Tuning a minibinder against a Variovorax attachment protein

The starting design is a 67-residue, three-helix minibinder that lies against a strand and the neighbouring helices of its target, the Variovorax protein required for attachment to host cells. All structures and outcomes here are computed, not measured.

Target: MKSQWIVVANASLARIFRQARHGGLEPVEALTHAQSRMHPSELAENDQGGGERDHHDDRFEARNDIRRKEHVRFARALADRLDKGLAAHEFDSLTILAAKPFLGELRQQLSEAVSARIGVALNNDFTALTAADLAQRLQALHATGGVEMHGAS

Starting binder: SPEEAPFAELRASFDNPEDARENLRFFIRISKLARDPDLKRAHAQAIRNLRIILRFLEEERRRRGGA

Backbone model:
Amino acid sequence: MKSQWIVVANASLARIFRQARHGGLEPVEALTHAQSRMHPSELAENDQGGGERDHHDDRFEARNDIRRKEHVRFARALADRLDKGLAAHEFDSLTILAAKPFLGELRQQLSEAVSARIGVALNNDFTALTAADLAQRLQALHATGGVEMHGAS
Amino acid sequence: SPEEAPFAELRASFDNPEDARENLRFFIRISKLARDPDLKRAHAQAIRNLRIILRFLEEERRRRGGA
Repeated sequence: MKSQWIVVANASLARIFRQARHGGLEPVEALTHAQSRMHPSELAENDQGGGERDHHDDRFEARNDIRRKEHVRFARALADRLDKGLAAHEFDSLTILAAKPFLGELRQQLSEAVSARIGVALNNDFTALTAADLAQRLQALHATGGVEMHGAS
Repeated sequence: SPEEAPFAELRASFDNPEDARENLRFFIRISKLARDPDLKRAHAQAIRNLRIILRFLEEERRRRGGA
């Protein structure tokens, strides 16, 4: 019997489930990356000596780069976990529901072997849903992906 | 059409045509890598759905943007 993993993620949190018989979801693992949620004010304290804040040479761009690097690090960590799960034969197929732009970053980090197992990949931040609500949303999404849309007009 | 709810749910996953286009290109690429017939069918269906959604989002932008 083929095993499916369901990944829901944003730039700081990922939750991995295995789809059980009868559509329930069993948790497999959660990954967190608190650094992805650093506030810009923490970065601005490093600039407090500047004094000429009206000139737009612009430390704000450097702060955004740092946050983006942390998001890349998290996407890599998640991709590595999926590589390990595949190598250990823990799943045959994947559904990935991830907030943008994190889904894009994750796609760049995924191996070809893992990528080839993806049946659904959508821009949704479902990290806060209960397992029951998530299962219900997946039923609708899998029907779209697994059933031809009627009235292809 | 009795299945309009699945389209609405899938369409809601995208804010703009660029998101849908990136996803479409991804599925086109990985469809060449999959060997499992079930995954190949899923990839083909995702590609068909994403093309429909991309056209819808592009038309929606044109109506809202005026140009």

Binder helix 2 sits in the middle, with F26 against target R107, S115 and I118, and F27 along target I118 to A121. Helix 1 covers target L122, L141 and T144, while helix 3 brings L39 to target R117 and H43 to the backbone of target I118. Each step mutates the template, meaning the best binder so far.

Step 1 makes N16I and A67P, and the design ranks better, becoming the template. Loop residue 16 only grazes target K100 before and after, and residue 67 has no lasting target contact in either form. The contacts don't explain the gain.

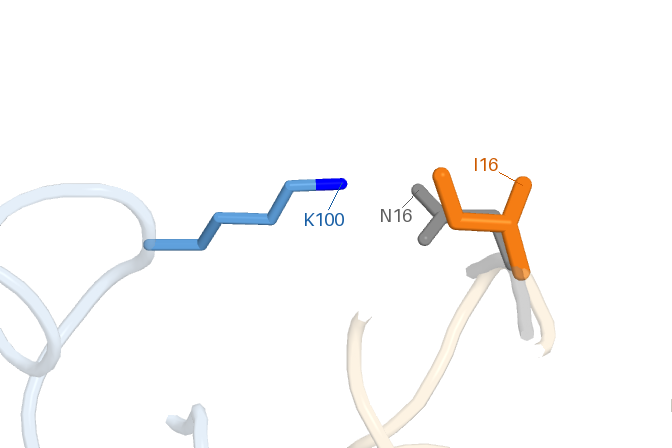
N16I beside target K100, with the old side chain gray, the new one orange and the target blue. Dashes in these pictures mark polar contacts in a single prediction; the discussion ignores those that don't recur across predictions.

Step 2, E22A with L39I, is predicted to weaken binding. Alanine gives up the salt bridge from E22 to target R107. Isoleucine still meets target R117, but branches closer to the backbone than leucine and may fit helix 3 less well. Either could be responsible.

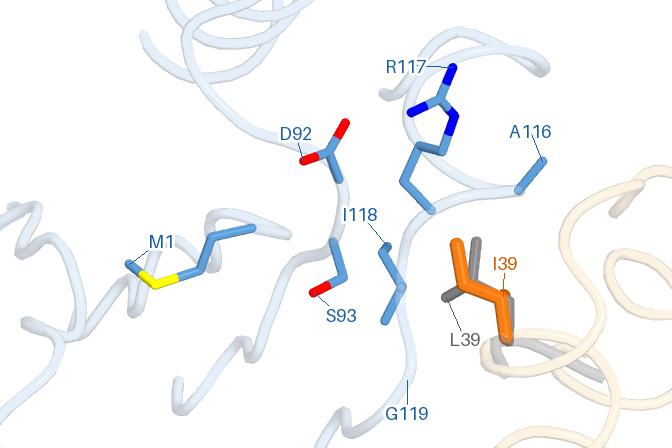
L39I near target A116, R117 and I118.

With L10F and E22D in step 3, predicted affinity falls. The phenylalanine in helix 1 keeps target L122 and T144 but loses L141, so extra bulk adds no coverage. Aspartate retains the negative charge, yet appears too short to keep the bridge to target R107.

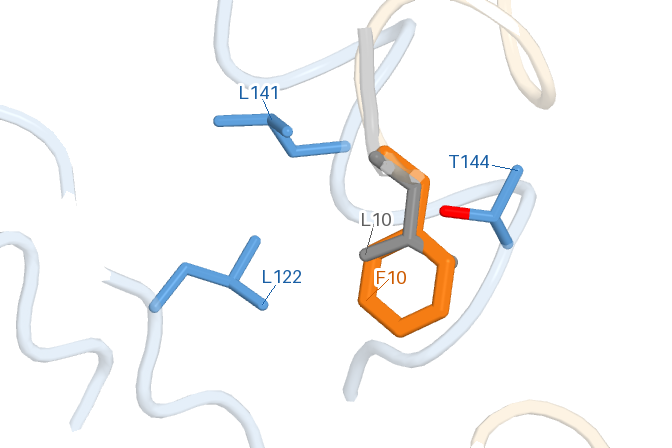
L10F among target L122, L141 and T144.

Step 4 pairs L10V with L33E and ranks far worse, with no reliable placement on the target. Valine may fall short of target L122, L141 and T144, which L10 reaches. In helix 2, L33 rests on target E112, so a glutamate there could be repelled.

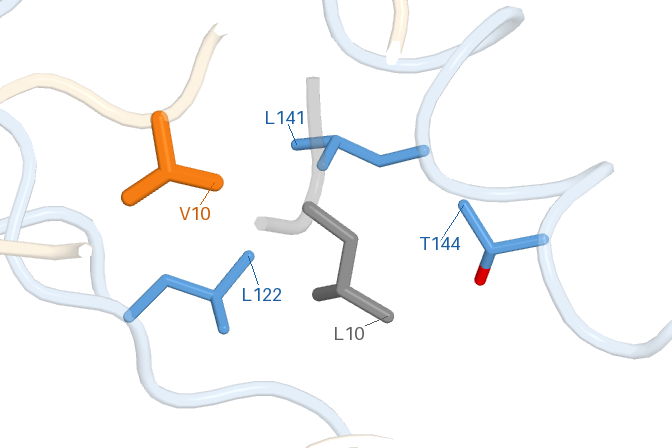
L10V overlaid on the template's pose, with target L122, L141 and T144.

In step 5, F26Y and D36M make the modelled interaction much weaker, and the pose becomes uncertain. Loop residue D36 has no persistent contact in this template, whereas F26 nestles against target R107, S115 and I118. That suggests the added hydroxyl is hard to accommodate, though the pair doesn't isolate it.

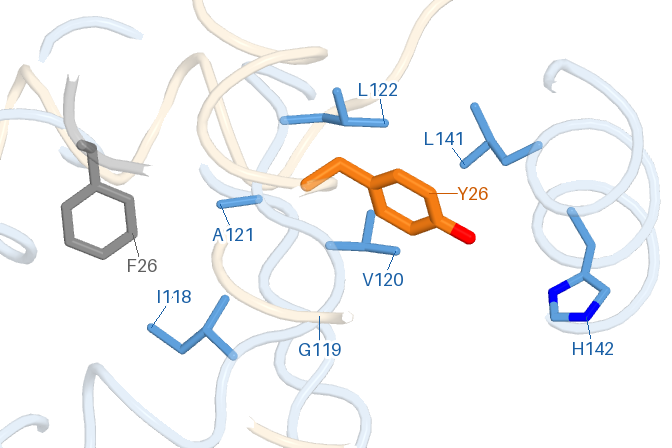
F26Y overlaid on the template's pose, with target I118 to L122.

Step 6 brings E9A and F27G, and predicted affinity falls sharply, leaving no dependable pose. Alanine cannot keep the salt bridge from E9 to target R137. Glycine removes the ring covering target I118 to A121, and its flexibility may also loosen helix 2.

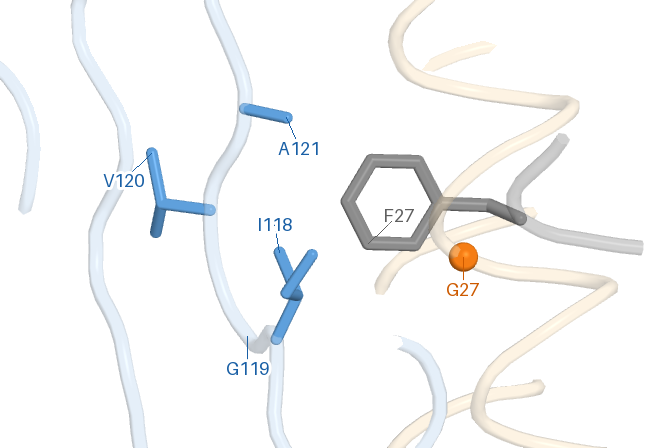
F27G overlaid on the template's pose, with target I118 to A121.

E3Y and L39T, in step 7, rank far worse, and the binder no longer docks convincingly. E3, early in helix 1, has no regular partner on the target. The likelier cause is that small, polar threonine cannot replace leucine's packing against target R117.

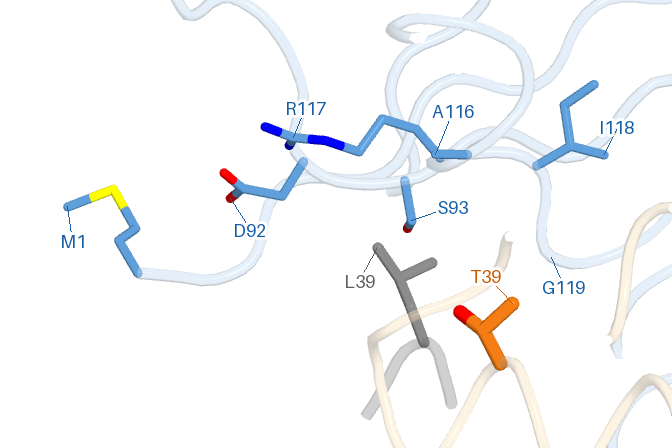
L39T near target A116, R117 and I118.

Step 8 combines E9V with E22A, and the modelled interaction gets stronger. Position 9 trades its salt bridge with target R137 for packing against A140, L141 and T144 on the target helix, a largely nonpolar patch suited to valine. Meanwhile A22 loses the bridge to target R107, and binder L10 comes off target L122. Since E22A also appears in the weaker step 2, valine is the likely source of the gain. Both mutations enter the template.

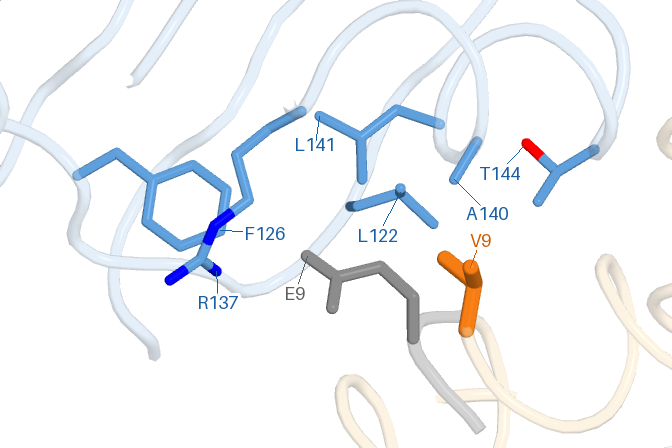
E9V with target R137, A140, L141 and T144.

Step 9 tries F26L and H43F, which are predicted to weaken binding greatly. No trustworthy pose emerges. Leucine lacks the flat ring that lies on target R107, S115 and I118, and phenylalanine cannot make histidine's hydrogen bond to the target I118 backbone.

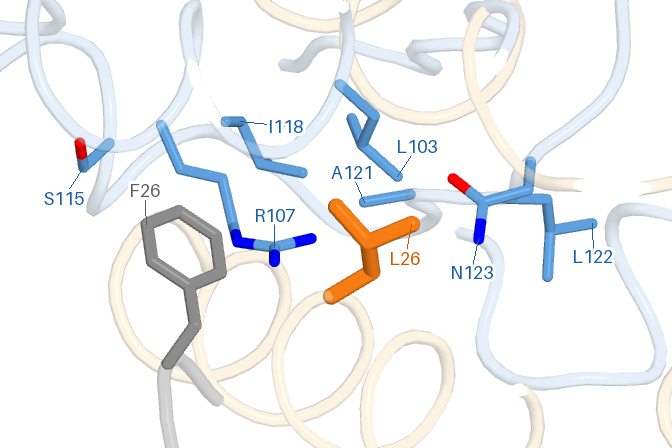
F26L overlaid on the template's pose, with target R107, S115 and I118.

For F26Y with L33A in step 10, predicted affinity is much lower, and the binder's position is unresolved. Alanine trims the side chain that meets target E112. Tyrosine has now fared badly with different partners, supporting the inference that the site around target I118 prefers an unsubstituted ring.

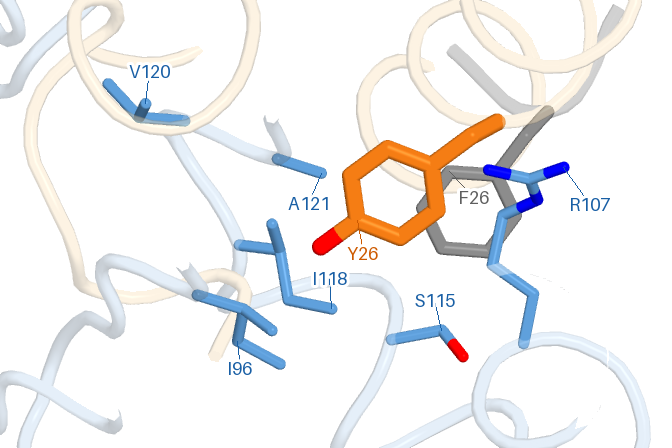
F26Y overlaid on the template's pose, with target R107, S115 and I118.

Step 11 introduces V9Y and A46L, and the design ranks worse. Tyrosine keeps target L141 but exchanges A140 and T144 for L122 and F126. In helix 3, A46 only skims target G119, T144 and G145, while leucine reaches target V120. Hydrogen bonds from binder N23 to target R107 and from binder N49 to the target T144 backbone disappear, perhaps because the larger side chains nudge the helices.

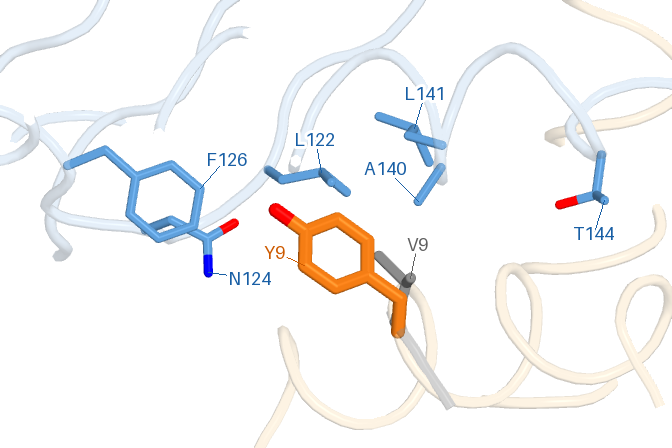
V9Y with target L122, F126, A140, L141 and T144.

Under F14Y and D19I in step 12, the modelled interaction gets far weaker, with no clear docking arrangement. Loop residue F14 lies against target L122 and N123, where a hydroxyl may not fit. Isoleucine at 19 removes the charge that pairs helix 2 with target K100.

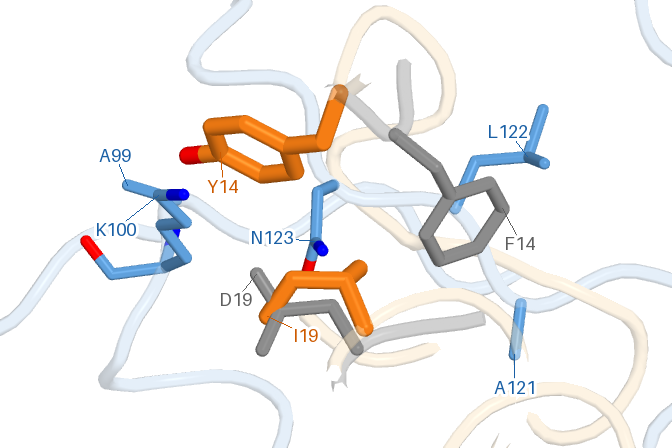
F14Y and D19I overlaid on the template's pose, with target K100, L122 and N123.

Step 13, L39I plus A46I, ranks far worse. Position 39 holds on to target R117 but loses V147, and I46 gains target V120, as L46 did. Crowding at 46, or the cost of beta-branched residues in helix 3, may outweigh that new contact.

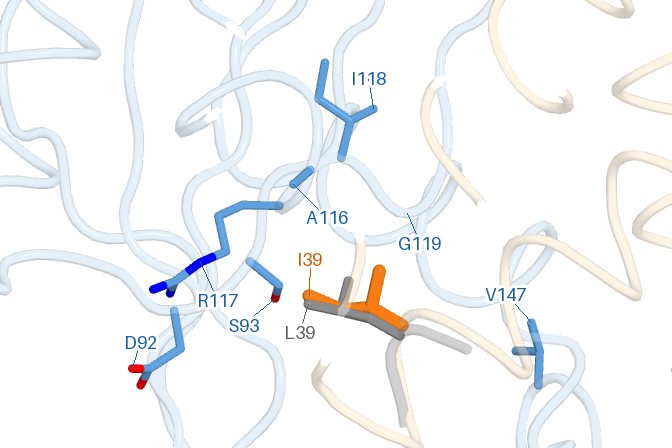
L39I with target R117, I118 and V147.

Step 14 makes F27H and D38E, and predicted affinity drops steeply, with the pose left in doubt. Histidine offers a smaller, more polar ring to the nonpolar stretch from target I118 to A121. Glutamate keeps the charge of D38 in helix 3, but its length may disturb the salt bridge to target K2.

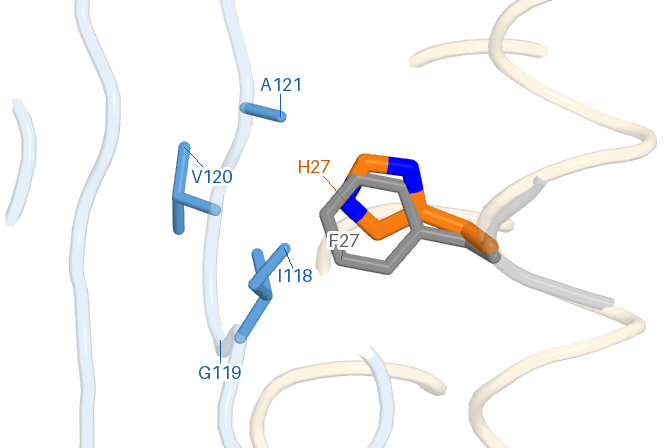
F27H beside target I118 to A121.

N23E and D36L, in step 15, are predicted to weaken binding severely, and no credible pose remains. In the template, N23 hydrogen-bonds to target R107 and the target A121 backbone. Glutamate might attract the arginine, but it is longer and cannot donate a hydrogen bond. Leucine also forfeits the bridge that D36 makes to target K2 in this template.

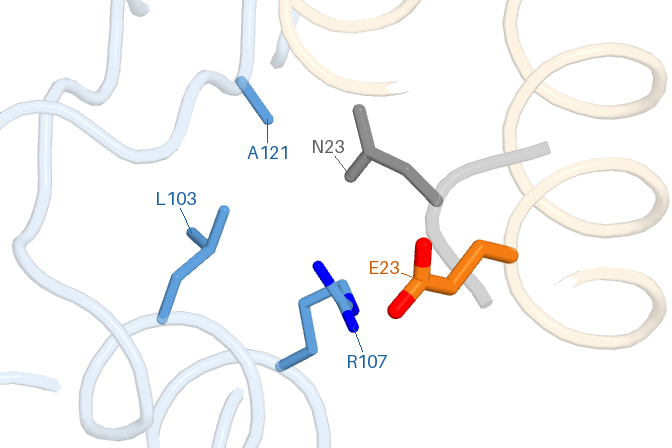
N23E overlaid on the template's pose, with target L103, R107 and A121.

Step 16 tests F14N with F27W, and the result ranks far worse. Asparagine lets go of target L122 and N123, while tryptophan keeps target G119 to A121 but loses I118. The binder shifts, taking V9 off target A140 and T144, and S13 off target L122. A lost loop anchor, an oversized ring or both could drive that movement.

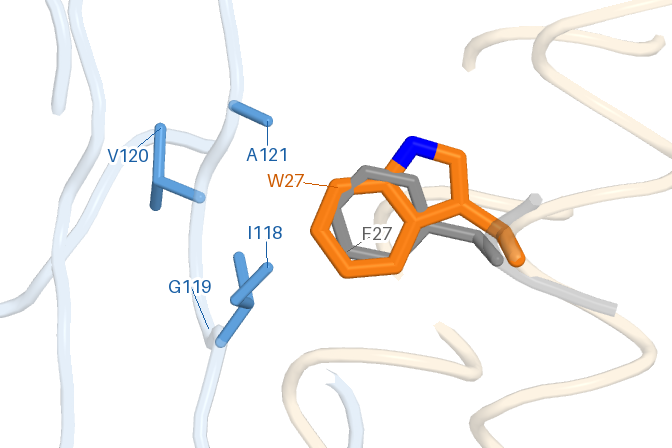
F27W beside target I118 to A121.

The best design overall is the template from step 8, carrying E9V, N16I, E22A and A67P. It ranks far better than the start, and its interface is predicted with confidence.

Final binder: SPEEAPFAVLRASFDIPEDARANLRFFIRISKLARDPDLKRAHAQAIRNLRIILRFLEEERRRRGGP

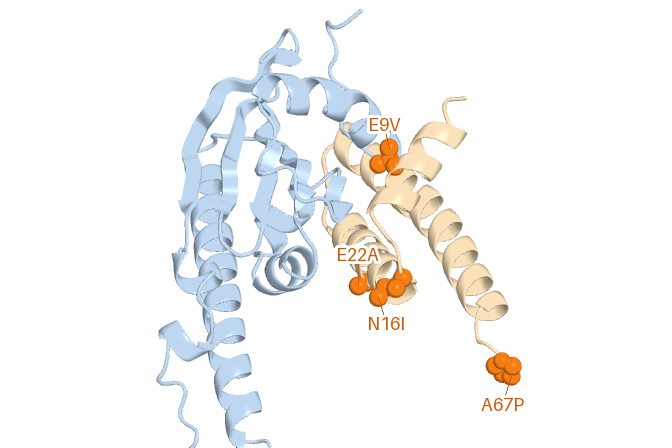
The final complex, with the target pale blue, the binder pale orange and the side chains changed from the start as orange spheres.

The predictions favor a binder centred on phenylalanines at 26 and 27, covering target R107, S115 and I118 to A121, with F14 against target L122 and N123. They also favor a compact nonpolar residue at 9 facing target A140, L141 and T144, leucine at 39 beside target R117 and V147, and a small residue at 46. The better-ranked designs keep leucines at 10 and 33, hydrogen bonds from N23 and H43 to the target backbone, and aspartates facing target K100 and K2. The salt bridge from position 22 is dispensable, at least alongside V9.

Because the mutations come in pairs, these individual preferences are inferences. On that evidence, avoid resizing the central rings or making them more polar, putting beta-branched residues at 39, adding bulk at 46, and placing a negative charge against target E112.